How do you grip a surface that keeps changing its chemistry? On our target, a bacterial endonuclease, the site combined a strand bearing both greasy and acidic side chains with a helix rich in amides and positive charge. Our binder, an antibody Fv, had to meet both. All the structures and outcomes here came from computational prediction, and none was measured.

The target: MFYVYVLESTQFNKRYIGLSSTPNKRLAEHNQGKTKSTKAFRPWELVYQEVFQDRATARQREKYFKSGAGREYLNKILNDND

The starting design: VH: EVQLVQSGAEVKKPGASVKVSCKASGYNIRKYRVYWVRQAPGQGLEWIGEIWAIINLLNFNEKFKSRATLTVDTSTSTAYLELSSLRSEDTAVYYCARHYALTYWGQGTLVTVSS VL: DIQMTQSPSSLSASVGDRVTITCKASQNVYGVLAWFQQKPGKAPKGLIYSANNLQSGVPSRFSGSGSGTDFTLTISSLQPEDFATYYCQQSNSLPYTFGQGTKVEIK

Co-folded model of the target and the binder:
């Protein structure tokens, strides 16, 4: 199983999109400072994920979430905007 | 800030059900997993299960899977644990928690099961 | 199920002592390990997440270390308010499991 997971910083207005078979492990690694791009914005919380049986489909979804349209979609589903 | 406030103590007879509420404030209850944990008198902590409302994820400790129901009402920002077919060994304090990177716990709900 | 074993089960210590508690997992949990403090009649309180990160508002005398199967919680200089029971928890694999607890008592 492959997960596209979404992190949000608890202290900064930052979001991170990742792809992994083990999102809980990756979240712990991000919060331990093991990833250069996320280290400065710790702590992180896992706020969303989607699961896929094949890696290629997961990778396309990851690319979508990193696009402008994907960002707008995530803003819609993750925010309590009315 | 972030708070989890649970419903009051309950006394139940064997075979009954109990439904414990956990009201979240200070954050969007949909975004974060709500864990349920219990602690029998004088004992350690036992994980019951989790619900992650935004993706409709439910995971249970197999020990409880046939008897436990976890729900979230997003309109009231409240999570629920319902445990059916109660036995005396279900006597415990039941906790909700927002668990993982930043952990917040409810104050606990004592459920006493006695004849 | 991944069994979490804490050592010691209890200890007696004086204010100012350095206290070390260990937690051993029966299988690799990587760094997906948290520590909690619980005082009698109270809910547990989070201390450490992701093996070595202090939760907000936790005093710097607390520290966590380890990865894989062997983890340590250290209190560098024990204070009166630190007398409590401490639990480790893994959340790497379902079902999530706790250690049996370590009671820290005043000497």
């Amino acid at each position: 199983m492959f997960y596209v997971y979404v992190l949000e910083s608890t202290q900064f207005n930052k979001r991170y999109i990742g792809l992994s078979s083990t999102p809980n492990k990756r979240l712990a690694e991000h919060n331990q400072g093991k990833t250069k791009s996320t280290k400065a914005f710790r702590p992180w919380e896992l706020v969303y994920q989607e699961v896929f049986q094949d890696r290629a489909t997961a990778r396309q979804r990851e690319k979508y979430f990193k696009s402008g349209a994907g960002r707008e979609y995530l803003n819609k589903i993750l925010n309590d905007n009315d | 800030e972030v708070q989890l406030v649970q419903s009051g103590a309950e006394v139940k007879k064997p075979g009954a059900s109990v439904k414990v509420s956990c009201k979240a404030s200070g954050y969007n209850i949909r975004k974060y997993r709500v864990y349920w944990v219990r602690q029998a008198p004088g004992q350690g902590l036992e994980w019951i299960g989790e619900i992650w409302a935004i993706i409709n994820l439910l995971n249970f400790n197999e020990k409880f899977k046939s008897r436990a129901t976890l729900t979230v009402d997003t309109s009231t920002s409240t999570a629920y644990l319902e445990l059916s077919s109660l036995r005396s060994e279900d006597t415990a304090v039941y906790y909700c928690a927002r668990h993982y990177a930043l952990t917040y716990w409810g104050q606990g709900t004592l459920v006493t099961v006695s004849s | 199920d991944i069994q979490m074993t804490q050592s010691p089960s209890s200890l007696s210590a004086s204010v100012g002592d350095r206290v070390t508690i260990t937690c051993k997992a029966s299988q690799n949990v990587y760094g997906v390990l948290a520590w909690f403090q619980q005082k009698p009649g109270k809910a547990p309180k989070g201390l450490i997440y992701s093996a070595n990160n202090l939760q907000s508002g936790v005093p710097s005398r607390f520290s966590g270390s380890g990865s894989g199967t062997d983890f340590t919680l250290t209190i560098s200089s024990l204070q009166p308010e630190d007398f409590a029971t401490y639990y480790c928890q893994q959340s790497n694999s379902l079902p999530y499991t706790f250690g049996q607890g370590t009671k820290v008592e005043i000497k």

Numbering runs sequentially along each chain. I'll label binder residues heavy or light; unlabelled residues are the target's. Each candidate was built on the best design so far, the reference.

## Candidate 1

We began with heavy Trp52→Tyr/heavy Leu102→Lys/light Val32→Gly. The tryptophan lay along the target's strand from Leu46 to Gln49, the leucine met Thr10 and Glu45, and the valine grazed the helix. The predicted effect was a much looser hold. No reliable bound arrangement emerged, so contacts could not tell us why.

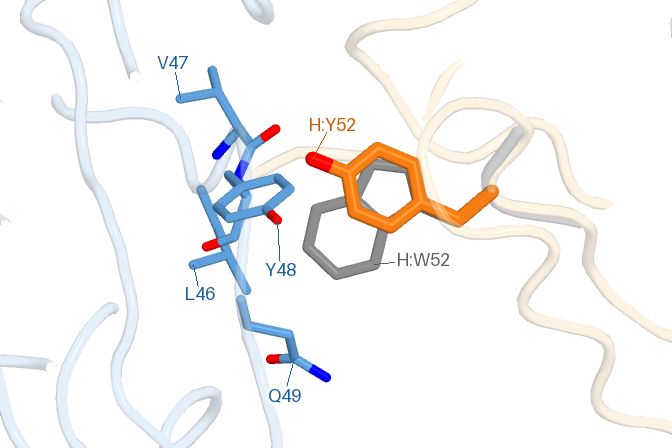
Heavy Trp52→Tyr, laid onto the earlier design's pose beside Leu46 to Gln49, with the old side chain gray, the new one orange and target residues blue. The close-ups each come from a single predicted structure, whose polar contacts are dashed; the discussion ignores those that don't recur across predictions.

## Candidate 2

Next came heavy Trp52→Gln/light Tyr30→Gly, replacing the rings against the strand and Lys25, respectively. This binder underperformed the reference in the prediction. The glutamine only brushed Leu46 and Val47, and the glycine made no lasting contact. Lost packing at either place could explain it.

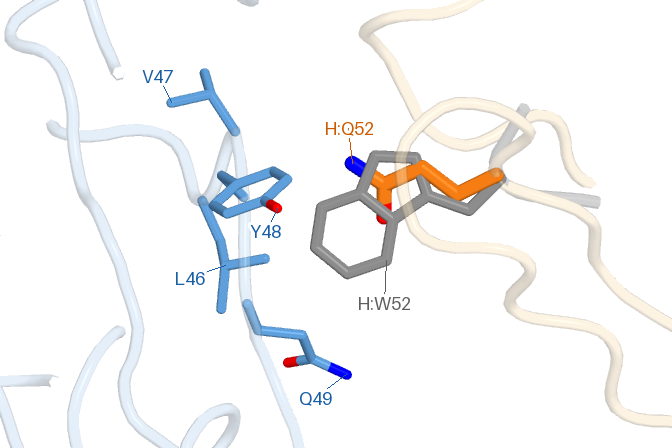
Heavy Trp52→Gln beside the target's Leu46, Val47, Tyr48 and Gln49.

## Candidate 3

In heavy Lys31→Phe/heavy Leu102→Thr, the lysine had paired with Glu8 and leaned on Val47 and Leu78; the leucine had touched Thr10 and hydrogen-bonded to Glu45 through its backbone. Against the reference, predicted binding was weaker. The phenylalanine met Leu78 and Asn79, and the threonine bonded to Glu45, but these apparently could not repay the lost salt bridge and packing.

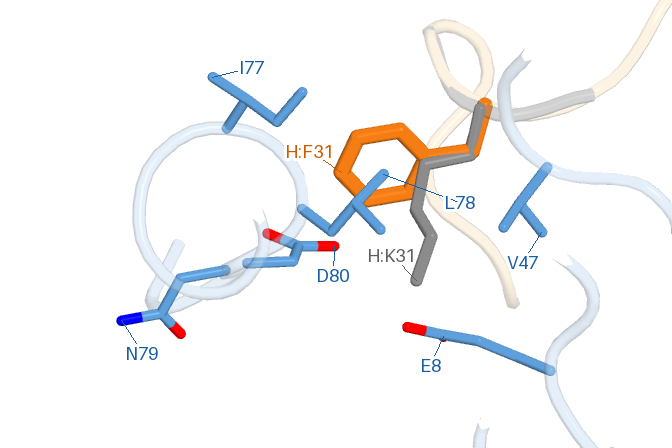
Heavy Lys31→Phe with the target's Glu8, Val47 and Ile77 to Asp80.

## Candidate 4

Heavy Tyr32→Lys/heavy Arg33→Ile/heavy Trp52→Ile replaced a ring against Glu45 and Val47, a hydrogen bond donor to Asn24, and the strand's tryptophan. With these in place, the modelled binder fell far short of the reference. It found no convincing pose, perhaps because two aromatic supports went at once.

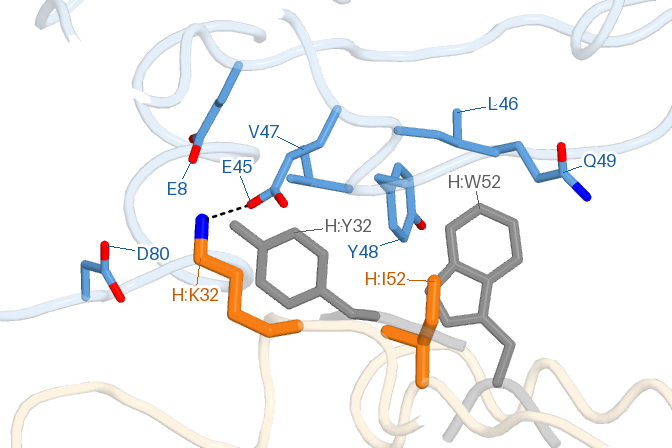
Heavy Trp52→Ile and heavy Tyr32→Lys with the target's Glu8, Glu45 to Gln49 and Asp80.

## Candidate 5

Now consider heavy Trp52→Phe/heavy Ala101→Gly/light Gln55→Asp. The tryptophan spanned the strand, the alanine skimmed Trp44 and Glu45, and the glutamine had no regular partner. The set was predicted to compromise binding severely. Phenylalanine reached only Val47 and Tyr48, while the other newcomers engaged nothing. Heavy Ile54 gained Leu78, but heavy Arg30 lost Ile77. One ring may cover too little of this strand.

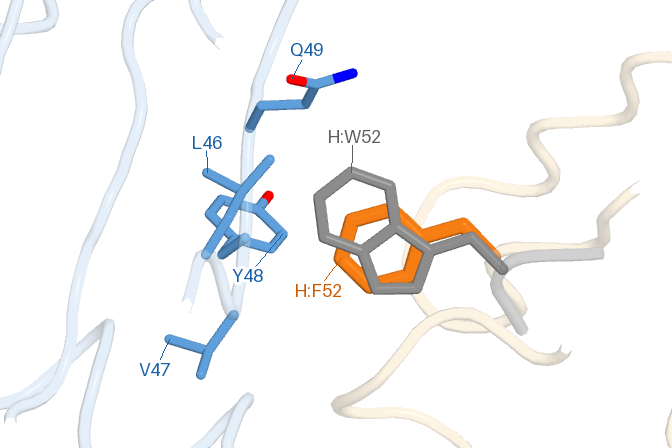
Heavy Trp52→Phe beside the target's Leu46 to Gln49.

## Candidate 6

Heavy Arg33→Asn/heavy Trp52→Gly/heavy Ile55→Val altered contacts with Asn24, the strand, and its Tyr48–Gln49 end, respectively. Carrying these, the binder was expected to bind far worse. Asparagine and glycine lost touch with the target, and valine just reached Gln49. Shortening all three probably left the strand largely uncovered and Asn24 out of their reach.

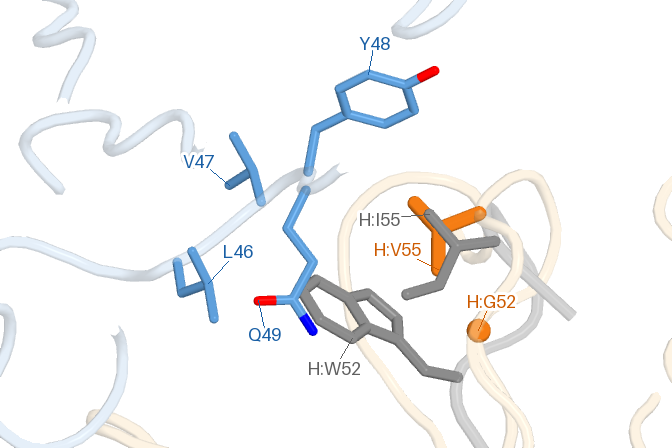
Heavy Trp52→Gly and heavy Ile55→Val beside the target's Leu46 to Gln49.

## Candidate 7

With light Val32→Gln/light Asn53→Met we turned to the helix, where the valine grazed Asn24, Lys25 and Ala28 and the asparagine bonded to Asn31's backbone. The computed hold was looser. Glutamine bonded to Asn24's backbone and met Ala28, and methionine rested on Asn31. But light Ser91 lost its bond to Asn24 and heavy Arg98 its salt bridge to Glu45, suggesting that the longer side chains unsettled the fit.

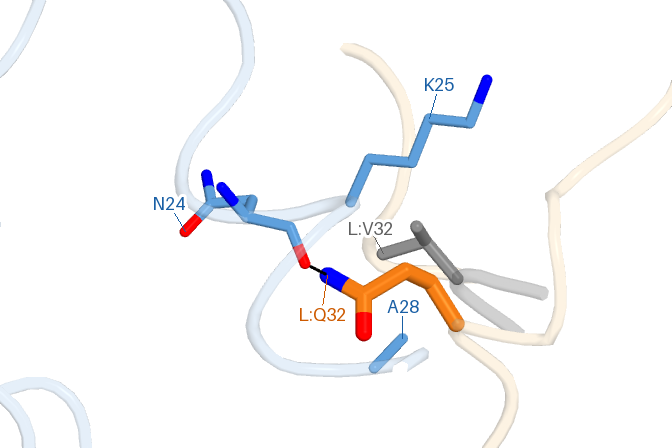
Light Val32→Gln with the target's Asn24, Lys25 and Ala28.

## Candidate 8

In heavy Leu102→Ile/light Asn92→Gly, the leucine had engaged Thr10 and Glu45, and the asparagine had brushed Lys25. This binder was predicted to underperform the reference. Isoleucine only skimmed Thr10, Pro43 and Glu45, and glycine made no steady contact. Branching nearer the backbone may have spoiled the fit, though the glycine could share the blame.

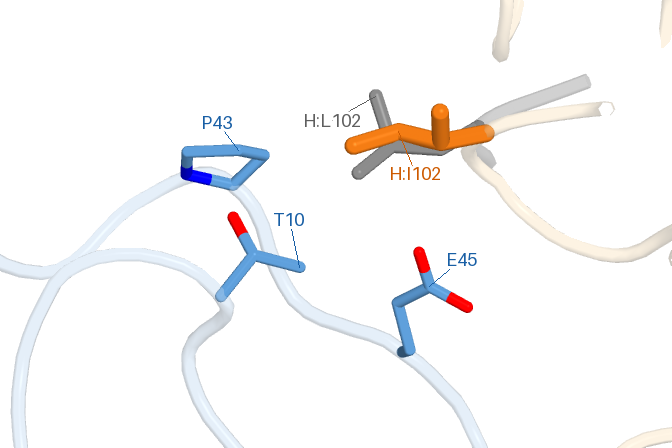
Heavy Leu102→Ile with the target's Thr10, Pro43 and Glu45.

## Candidate 9

Heavy Arg30→His/heavy Trp52→Phe/light Tyr96→Thr changed a bond to Ile77's backbone, the strand packing and a faint touch on Asn24. Versus the reference, modelled binding was much weaker. Histidine merely grazed Ile77, phenylalanine kept only Val47, and threonine lost contact. Each replacement seemed to lack its predecessor's reach.

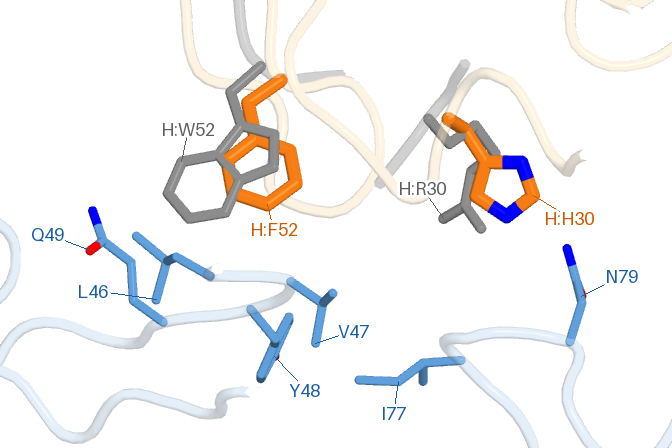
Heavy Trp52→Phe and heavy Arg30→His with the target's Leu46 to Gln49, Ile77 and Asn79.

## Candidate 10

In heavy Arg98→Lys/light Tyr30→Asp/light Leu94→Thr, the arginine had paired with Glu45, the tyrosine had lain against Lys25, and the leucine had no steady partner. With these in place, the binder was predicted to outbind the reference, and all three were carried forward. Lysine preserved the Glu45 pairing, threonine stayed uninvolved, and aspartate added a salt bridge to Lys25. That charge match was a plausible cause, although heavy Ile54 also gained Leu78, while heavy Leu102 lost its Glu45 bond.

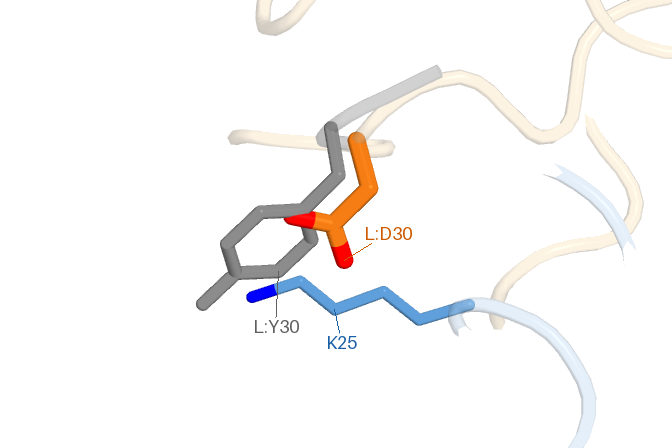
Light Tyr30→Asp beside the target's Lys25.

## Candidate 11

Then came heavy Lys31→Leu/heavy Trp52→Asp, at the residues meeting Glu8, Val47 and Leu78, and the Leu46–Gln49 stretch. The calculation indicated badly compromised binding. No trustworthy complex formed, but removing a positive charge and placing a carboxylate against a greasy strand would both be plausible penalties.

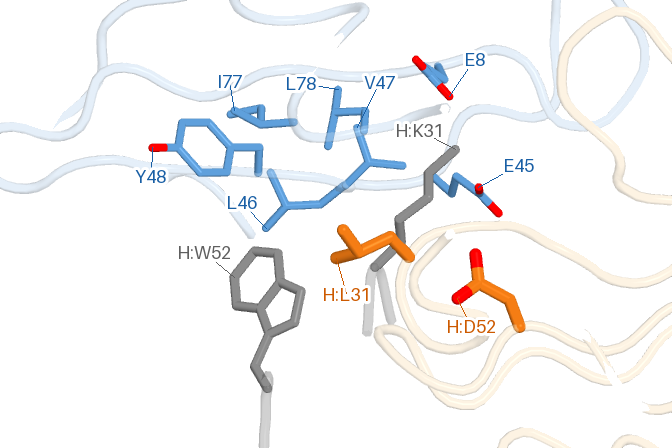
Heavy Lys31→Leu and heavy Trp52→Asp with the target's Glu8, Glu45 to Tyr48, Ile77 and Leu78.

## Candidate 12

Light Asn53→Val/light Ser91→Asn changed residues that hydrogen-bonded to Asn31 and Asn24, respectively. Carrying the pair, the binder bound better in the model and became the reference. Valine settled against Gln32, while the new asparagine only brushed Asn24, and light Tyr49 lost Pro43. Compact nonpolar packing may have been worth more than exposed hydrogen bonds, for which water competes.

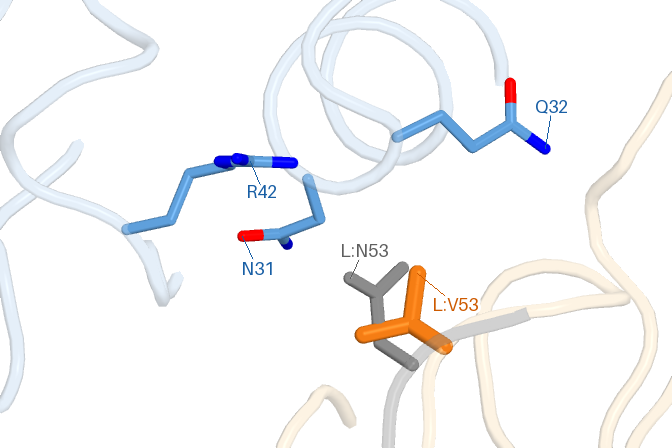
Light Asn53→Val with the target's Asn31, Gln32 and Arg42.

## Candidate 13

In heavy Arg30→Lys/light Asp30→Leu/light Tyr49→Lys, the old residues had met Ile77's backbone, Lys25 and Asn31, respectively. The predicted hold was far looser. Yet heavy Lys30 kept Ile77 and added Asp80 and Asp82, and the leucine still touched Lys25. Light Lys49 only skimmed Asn31 and Pro43, and contacts with Thr10 and Asn24 were lost elsewhere. Giving up the ring and the negative charge probably outweighed the new bonds.

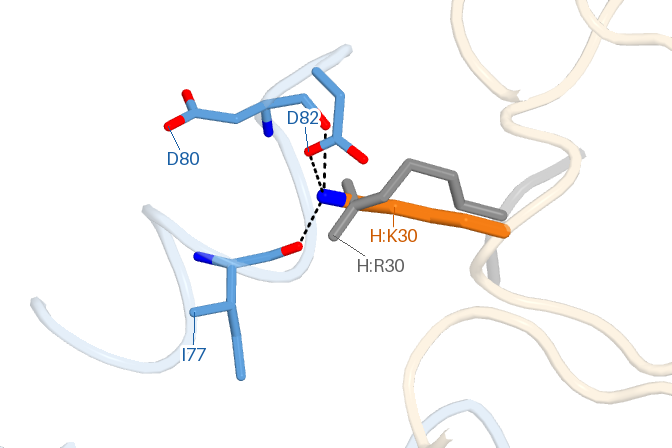
Heavy Arg30→Lys with the target's Ile77, Asp80 and Asp82.

## Candidate 14

Heavy Lys98→Arg/light Asn91→Ser restored two starting residues, where lysine had paired with Glu45 and asparagine had grazed Asn24. This binder was predicted to perform like the reference, which we kept. Both contacts persisted. By inference, the earlier gains owed more to the accompanying substitutions: light Asp30 or light Thr94, and light Val53.

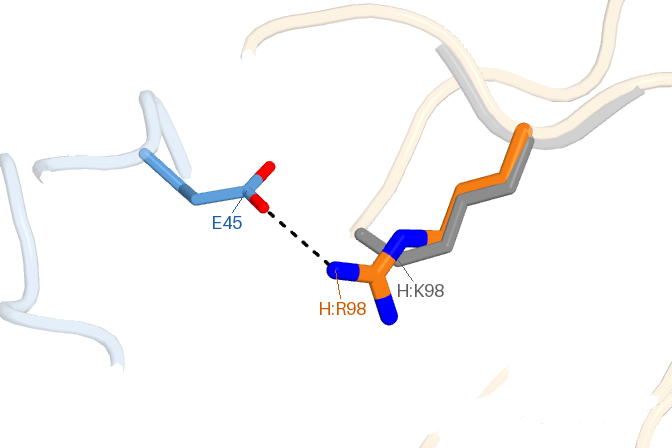
Heavy Lys98→Arg beside the target's Glu45.

## Candidate 15

In light Gly31→Arg/light Tyr49→Ala/light Asn92→Lys, the glycine had skimmed Ala28 and Gln32, the tyrosine had rested on Asn31, and the asparagine's backbone had bonded to Asn24. Against the reference, computed binding was much weaker. Arginine reached Gln32 but sat near Lys34, alanine lost contact, and the new lysine only grazed Asn24. Charge repulsion and the missing ring likely both contributed.

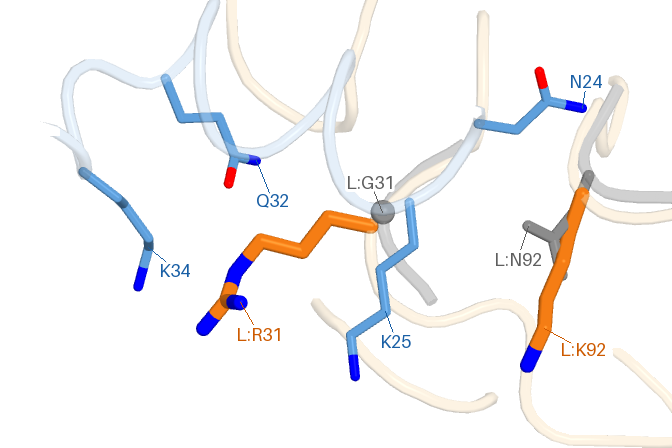
Light Gly31→Arg and light Asn92→Lys with the target's Asn24, Lys25, Gln32 and Lys34.

## Candidate 16

In heavy Ile55→Phe/light Ser50→Met, the isoleucine had touched Tyr48 and Gln49, and the serine had nestled against Ala28, its backbone bonded to Gln32. With these in place, the binder was predicted to fall far below the reference. No dependable pose was found; crowding by the larger side chains is only a guess.

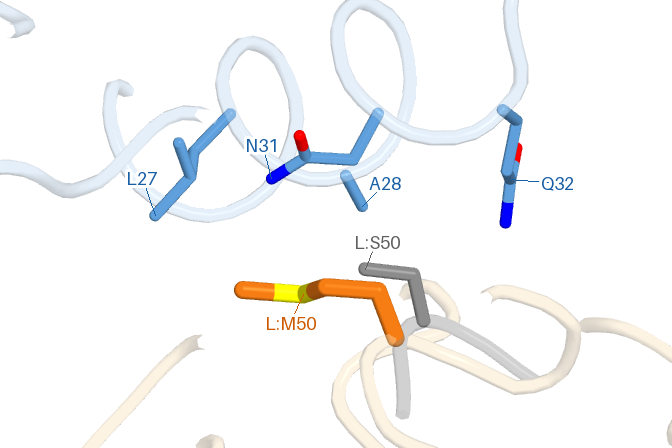
Light Ser50→Met with the target's Leu27, Ala28, Asn31 and Gln32.

## Candidate 17

Heavy Tyr100→Ser/light Tyr49→Phe changed the rings against Leu27 and Asn31, respectively. The pair was predicted to boost binding, and both were kept. Serine hydrogen-bonded to Glu45, and phenylalanine met Asn31 and Pro43. Heavy Ala101 took over Leu27, heavy Tyr32 bonded to Glu45, and light Asn91 to Asn24, though packing against Gln49 and Thr10 thinned. Removing bulk may have allowed closer seating, but neither substitution was tested alone.

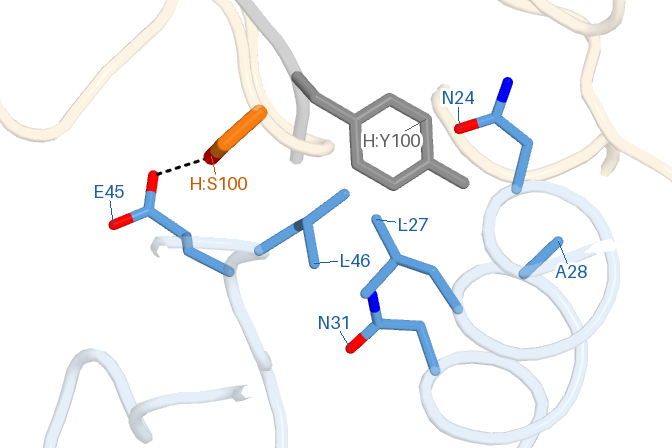
Heavy Tyr100→Ser with the target's Asn24, Leu27, Ala28, Asn31, Glu45 and Leu46.

## What the target wanted

Candidate 17 was the best overall, predicted to bind far better than the start, with a confidently modelled interface.

Its sequence: VH: EVQLVQSGAEVKKPGASVKVSCKASGYNIRKYRVYWVRQAPGQGLEWIGEIWAIINLLNFNEKFKSRATLTVDTSTSTAYLELSSLRSEDTAVYYCAKHSALTYWGQGTLVTVSS VL: DIQMTQSPSSLSASVGDRVTITCKASQNVDGVLAWFQQKPGKAPKGLIFSANVLQSGVPSRFSGSGSGTDFTLTISSLQPEDFATYYCQQNNSTPYTFGQGTKVEIK

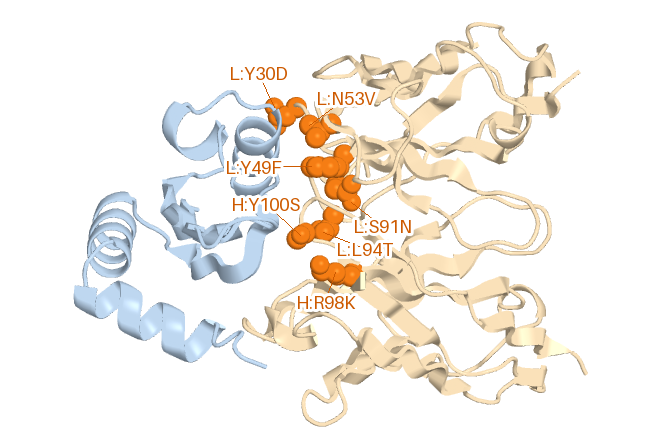
The whole final complex, with the target pale blue, the binder pale orange and side chains that differ from the start as orange spheres.

So what did the predictions favor, remembering that substitutions always came in groups? Along the strand, they favored heavy Trp52, whose every replacement accompanied a loss, supported by heavy Ile54 and heavy Ile55. Heavy Arg30 reached Ile77's backbone, and heavy Lys31 answered Glu8 and Asp80. Around Glu45, they favored lysine or arginine at heavy 98, with hydroxyls from heavy Tyr32 and heavy Ser100.

Along the helix, they favored an acid at light 30 facing Lys25, an aromatic ring at light 49, and compact light Ser50 and light Val53, with backbone bonds to Asn24 from light 91 and 92. They argued against uncovering the strand, lengthening light 32 or 50, and bringing positive charge toward the target's lysines.